# A nanobody on a helical face of gluconokinase

The surface that this nanobody covered on bacterial gluconokinase was mostly helical. Along its principal helix, glycines left a shallow stretch of exposed backbone, bordered by threonine, leucine and aromatic side chains and flanked by charged ones. None of the binders described here was made or assayed, and both their structures and the effects on binding are predictions.

Target sequence: MIVVLMGVTGSGKTTIGTLLAQRTGVVFADADDYHPAANKEKMAAGHPLNDDDRQPWLETLNGLLRGWSESGKGGVLACSALKASYRKTLGAGMPEGTVHFVLLDGSREMIAERLAARKHEYMNPKLLDSQFATLETPGEGEALRVVNDRAPDEVVAEVLAKIGKV

Starting nanobody: QVQLQESGGGLVQAGGSLRLSCAASGSSGIFARMGWYRQAPGKQREFVAISVGPSTIYAGSVKGRFTISRDNAKNTVYLQMNSLEPEDTAVYYCNVYLSGKDYWGQGTQVTVSA

Structure prediction before any mutation:
Amino acid sequence: MIVVLMGVTGSGKTTIGTLLAQRTGVVFADADDYHPAANKEKMAAGHPLNDDDRQPWLETLNGLLRGWSESGKGGVLACSALKASYRKTLGAGMPEGTVHFVLLDGSREMIAERLAARKHEYMNPKLLDSQFATLETPGEGEALRVVNDRAPDEVVAEVLAKIGKV
Amino acid sequence: QVQLQESGGGLVQAGGSLRLSCAASGSSGIFARMGWYRQAPGKQREFVAISVGPSTIYAGSVKGRFTISRDNAKNTVYLQMNSLEPEDTAVYYCNVYLSGKDYWGQGTQVTVSA
């Protein structure tokens, strides 16, 4: 089982992803851990990444997904994957249906509330708006949509049910 | 153009060790993924190990016996093979992934005698 949990920041990718991996006996990976040093330095300096910065990172993540496929171990990757071109790079070199893309869906208001409740950290509304504006909603057959509006166990159960039907 | 040079293959008795090396040239960047595959006579090429970002992934048949490592300054990937078994006999291929494309070495023979 290979799953990419996608969606905007605050959509619950880490929470749902770690539980999904635990219930299925596969590894969990956070895409942000795979940035090359140059990207980490740029982000630490407060500069946004562009698509040229992202491409080597996406290719590394593709290498990870292909490794999970080739080893038979599987895994769950938390990755925003907001553009269709990113999702295409992530899935490259594998048969269709090998990677399950799952959008953790939610209203802007619900996600903003979740972010505000977490760590007492100020959430910049323009950042969330920017991510929703960047999100190229996946088409039918590209990704499964699951609304993250319930207890994590219930959300995970829906993900598993939908993957079994694809 | 990316070029791969494998070395370190040879003949070894069961229970022995070998270290494979693969130097990659023709790129100014760090390769996204570096790895090893193998092909025994009459069989399909099979996955052995990869190094990808902070992660390493092994085939179940080699886990605990083989260790992949890389030196990014030299664009070189290594495969330390311990506790070798006759079933490990194969041509071992280096693989790197760069800019959407896989590159393959010409292979190095590993032969494990009983």

Residues are numbered sequentially along each chain, with no antibody numbering scheme. In the starting model, the binder's CDR2 loop lay against target Tyr34, Thr60, Gly63, Leu64 and Gly67. CDR1 reached along the helix from Glu59 to Glu70, CDR3 met Glu59, Asn62 and Arg66, and the framework covered Glu70 and Ser71. Each candidate carried one mutation of the current lead, initially the starting nanobody, and was compared with it.

## CDR2 along the glycine-bearing helix

The mutation p.Ile57Glu placed a carboxylate where the binder's isoleucine had rested on target Gly67. Carrying it, the nanobody was predicted to be a far weaker binder than the current lead, and it was set aside. No reliable pose emerged. Glycine has no side chain with which to pair a charge, so the glutamate would probably have shed water for little return.

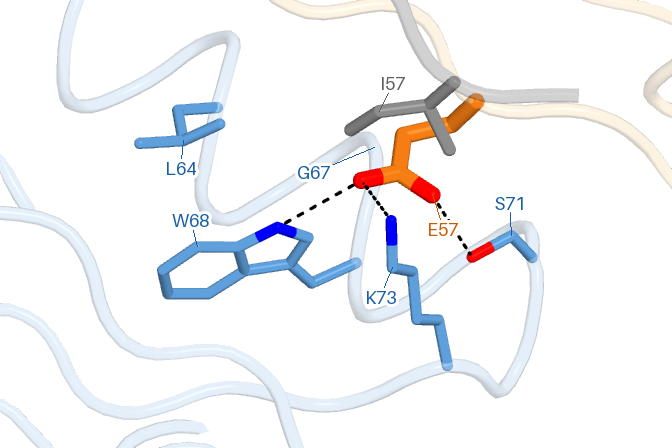
The p.Ile57Glu site, with the old side chain in gray, the new one in orange, and target Leu64, Gly67, Trp68, Ser71 and Lys73 in blue. Here and below, any dashes link polar atoms that lie close in one sampled model; the text follows the consensus of the predictions, so the two can differ.

In p.Ile57Thr, the same isoleucine over target Gly67 gave way to a smaller branched residue bearing a hydroxyl. Under this mutation, computed affinity fell sharply, and the current lead stood. The candidate could not be placed on the target with confidence, which suggested that branching alone did not make up for lost hydrocarbon surface.

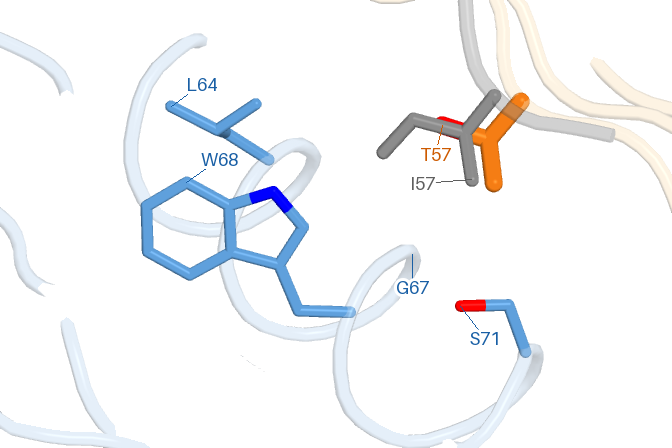
The p.Ile57Thr mutation beside target Leu64, Gly67, Trp68 and Ser71.

The mutation p.Ile57Val shortened the side chain on target Gly67 by one carbon and kept it nonpolar. It yielded a binder expected to grip less firmly than the current lead, and was not retained. Valine still lay against Gly67, but presumably covered the shallow surface less fully. That it fared better than the similarly shaped threonine pointed to a separate cost for polarity.

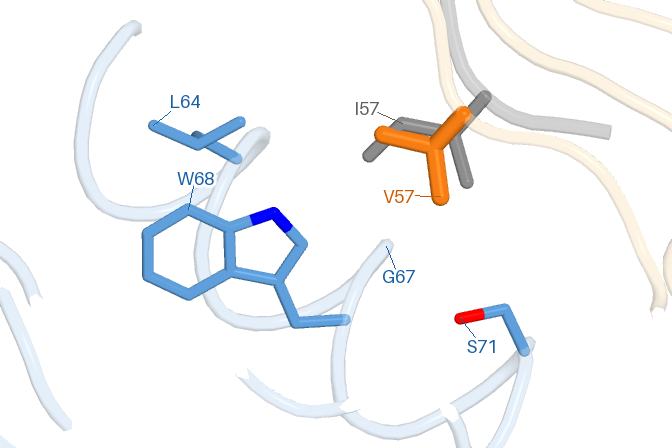
The p.Ile57Val mutation with target Leu64, Gly67, Trp68 and Ser71.

Binder Val52 nestled among target Thr60, Gly63 and Leu64, and p.Val52Thr exchanged one of its methyl groups for a hydroxyl. When this change was made, modelled binding dropped steeply, so valine stayed. The complex no longer had a dependable arrangement. Because shape had scarcely changed, the likely cost was burial of a hydroxyl without a hydrogen-bonding partner.

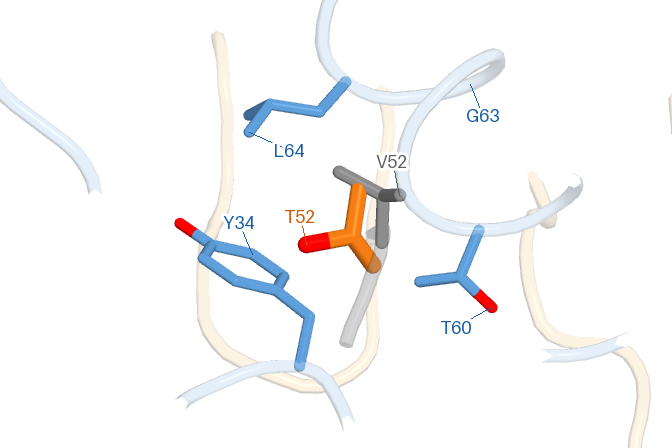
The p.Val52Thr variant laid onto the current lead's pose, with target Tyr34, Thr60, Gly63 and Leu64.

## The loops near target Glu59 and Tyr34

In CDR3, p.Ser99Gly removed the side chain of a residue whose backbone was hydrogen-bonded to target Glu59. With this mutation, the nanobody was predicted to be a stronger binder, and it became the current lead. Gly99 made the same backbone bond, so the contacts did not explain the gain. Glycine may have let the loop reach the glutamate with less strain.

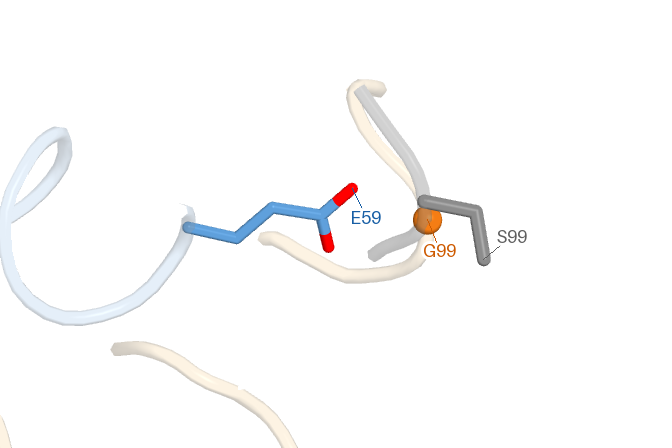
The p.Ser99Gly mutation next to target Glu59.

On that background, p.Gly53Thr added a branched side chain to a CDR2 residue that only grazed target Tyr34 and Thr60. Predicted affinity went down greatly, and the mutation was dropped. Threonine touched the same residues just as lightly, leaving no evident cause at the interface. The turn before binder Pro54 may have needed glycine's small size or backbone freedom.

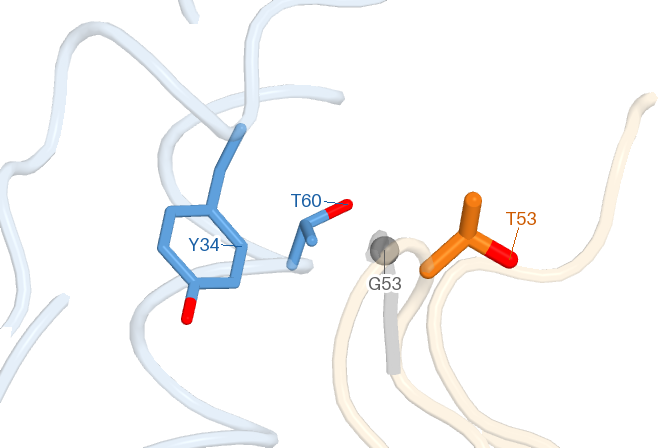
The p.Gly53Thr mutation near target Tyr34 and Thr60.

The mutation p.Gly53Glu gave that glycine, at the fringe of target Tyr34 and Thr60, a longer, charged replacement. The resulting binder was modelled as holding the target much less firmly than the current lead, which was kept. Local contact remained marginal, but binder Arg33 no longer rested on target Gly63. Large losses with such different side chains suggested a constraint on loop shape, with effects here extending to CDR1.

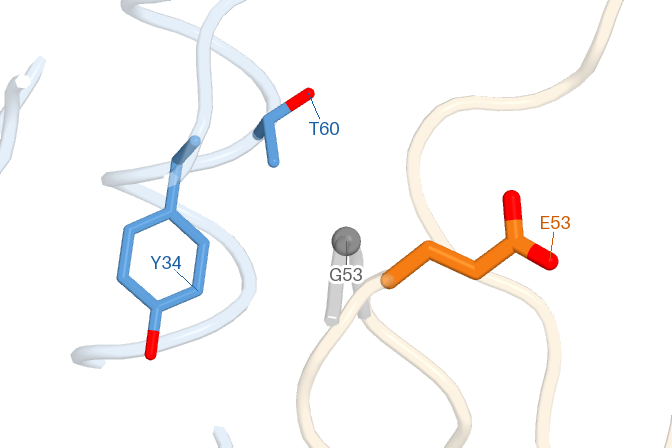
The p.Gly53Glu mutation near target Tyr34 and Thr60.

Binder Gly100, like its neighbour in CDR3, bonded to target Glu59 through its backbone, and p.Gly100Asn gave it an amide side chain. When the mutation was made, computed binding stayed about the same, and the current lead was unchanged. Asn100 preserved the hydrogen bond, probably because the main chain supplied it and there was room for the added atoms.

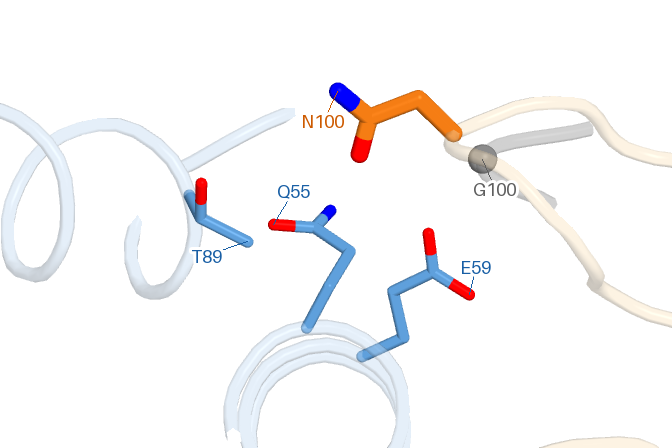
The p.Gly100Asn mutation with target Gln55, Glu59 and Thr89.

## Target Arg66, Gly67 and the surrounding binder loops

The mutation p.Ile57Asn put a neutral amide in place of the CDR2 isoleucine, which in the current lead touched target Trp68 as well as Gly67. Carrying it, the nanobody was expected to be a much weaker binder, and it was discarded. No convincing pose was found. Together with glutamate, threonine and valine, asparagine supported the inference that this patch favored hydrocarbon of sufficient reach.

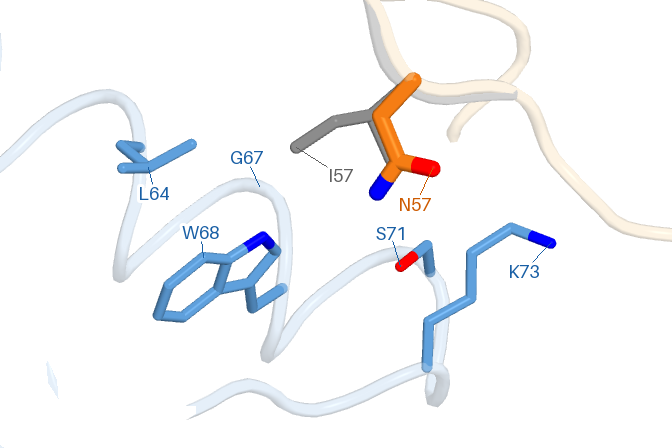
The p.Ile57Asn variant superimposed on the current lead's pose, with target Leu64, Gly67, Trp68, Ser71 and Lys73.

Binder Asp102, in CDR3, formed a salt bridge with target Arg66, and p.Asp102Asn removed its charge while preserving its size. Under this mutation, predicted affinity fell far below that of the current lead, and aspartate was retained. Asn102 hardly met Arg66, and the backbone bond from binder Gly100 to target Glu59 disappeared too. The ion pair thus seemed to help position the rest of the loop.

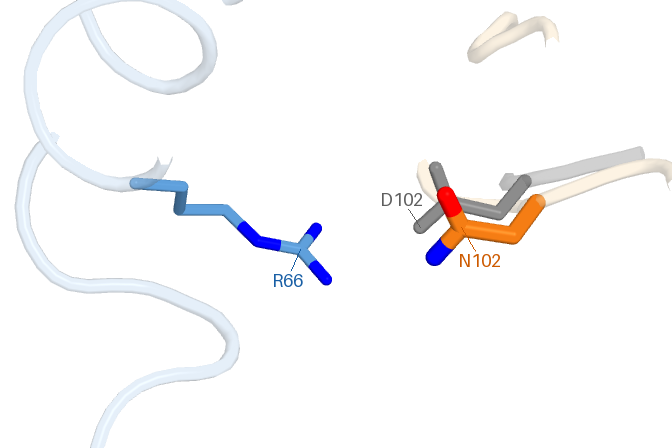
The p.Asp102Asn mutation opposite target Arg66.

In CDR1, p.Ile30Val trimmed a residue that had no persistent contact with the target. It gave a binder predicted to grip about as firmly as the current lead, and was not carried forward. Valine likewise made no lasting contact, as might be expected of a conservative change outside the interface.

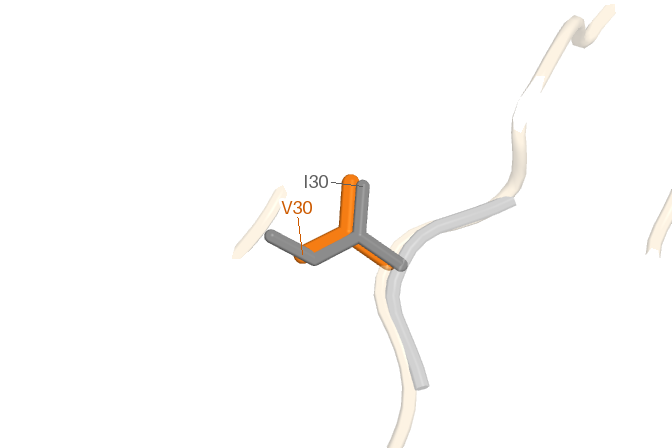
The p.Ile30Val mutation, with no target residue near enough to be drawn.

With p.Asp102Trp, a bulky indole replaced the binder carboxylate that paired with target Arg66. Modelled binding declined severely, and the current lead remained. The candidate had no trustworthy pose. Tryptophan can stack against arginine, but here it apparently could not substitute for the charge, and its bulk may have added to the difficulty.

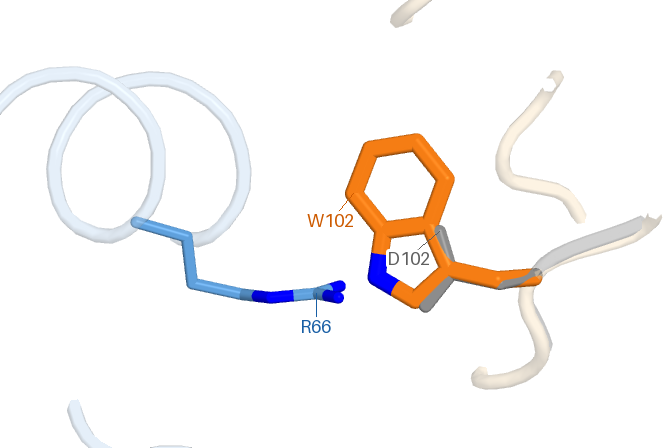
The p.Asp102Trp variant laid onto the current lead's pose, with target Arg66.

## The helix from target Glu59 to Glu70

Binder Ile50, in CDR2, only brushed target Gly63 and Gly67, and p.Ile50Asn made it polar. With asparagine there, the nanobody was predicted to be far weaker than the current lead, and it was rejected. Its position on the target became uncertain. The slight original contacts did not account for so large a loss; isoleucine may have supported neighbouring binder side chains or sheltered the helix from water.

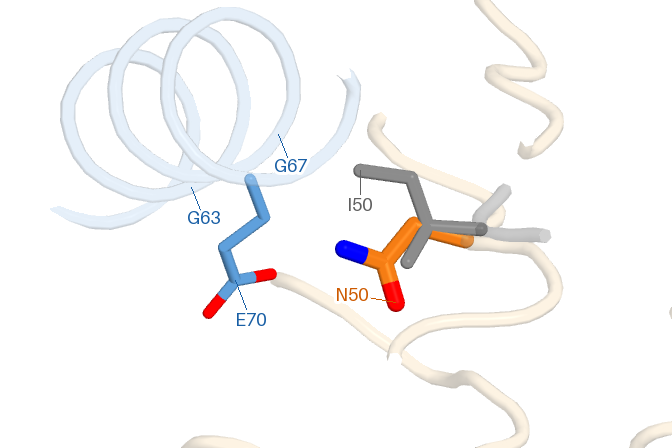
The p.Ile50Asn mutation with target Gly63, Gly67 and Glu70.

The mutation p.Arg33Tyr replaced a CDR1 arginine that lay on target Gly63, hydrogen-bonded to its backbone and formed a salt bridge with Glu70, although it also approached the like charge of Arg66. Computed affinity went down, and arginine was kept. Tyrosine still covered Gly63 but made neither polar interaction. Their loss probably outweighed any relief from repulsion.

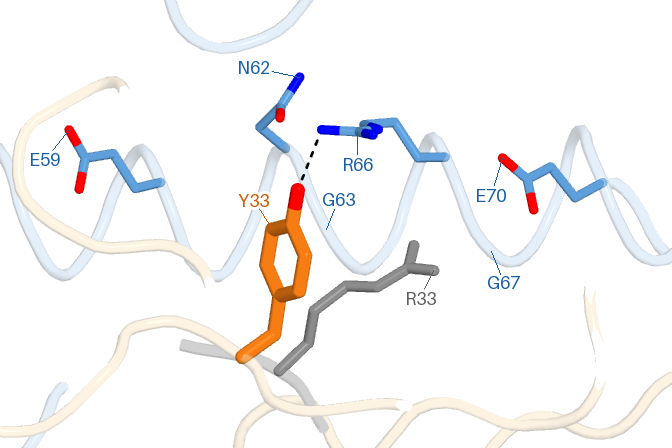
The p.Arg33Tyr mutation among target Glu59, Asn62, Gly63, Arg66, Gly67 and Glu70.

In CDR3, p.Leu98Gly removed the side chain of a residue in only glancing contact with target Glu59. It yielded a binder expected to grip more firmly, which became the current lead. Gly98 touched Glu59 just as lightly, so direct contacts offered no explanation. Added flexibility may have eased the fit of the adjoining backbone against the glutamate.

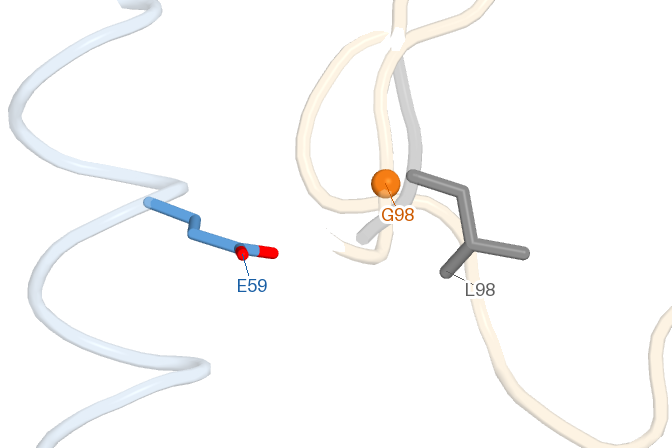
The p.Leu98Gly mutation beside target Glu59.

## The interface as a whole

The best design carried p.Leu98Gly/p.Ser99Gly. It was predicted to bind far better than the starting nanobody, and its interface was modelled with confidence.

Final nanobody: QVQLQESGGGLVQAGGSLRLSCAASGSSGIFARMGWYRQAPGKQREFVAISVGPSTIYAGSVKGRFTISRDNAKNTVYLQMNSLEPEDTAVYYCNVYGGGKDYWGQGTQVTVSA

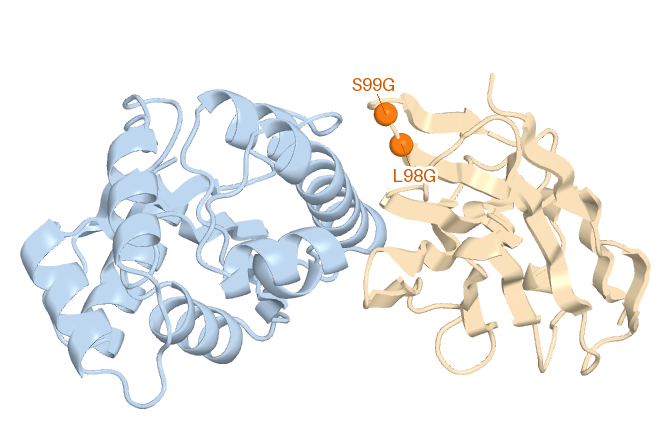
The whole final complex, with the target in pale blue, the binder in pale orange and the p.Leu98Gly/p.Ser99Gly positions as orange spheres.

The predictions favored a nonpolar centre over target Gly63, Leu64 and Gly67, supplied by binder Val52 and Ile57 with Ile50 alongside. Around it they favored a negative charge at binder position 102, facing target Arg66, and arginine over tyrosine at position 33, although that arginine's salt bridge and hydrogen bond were absent from the final model. Target Glu59 was held by the backbone of binder residues 99 and 100, with glycine preferred at 98 and 99 and asparagine tolerated at 100.

Other binder contacts persisted but were never varied: Tyr37 and Phe47 on target Glu70, Pro54 and Ser55 on Tyr34, and Ala32 and Tyr97 on Glu59. The binder changes to avoid, according to the predictions, were polar residues at 50, 52 or 57, a shorter hydrocarbon at 57, added bulk at Gly53, and loss of the carboxylate at 102.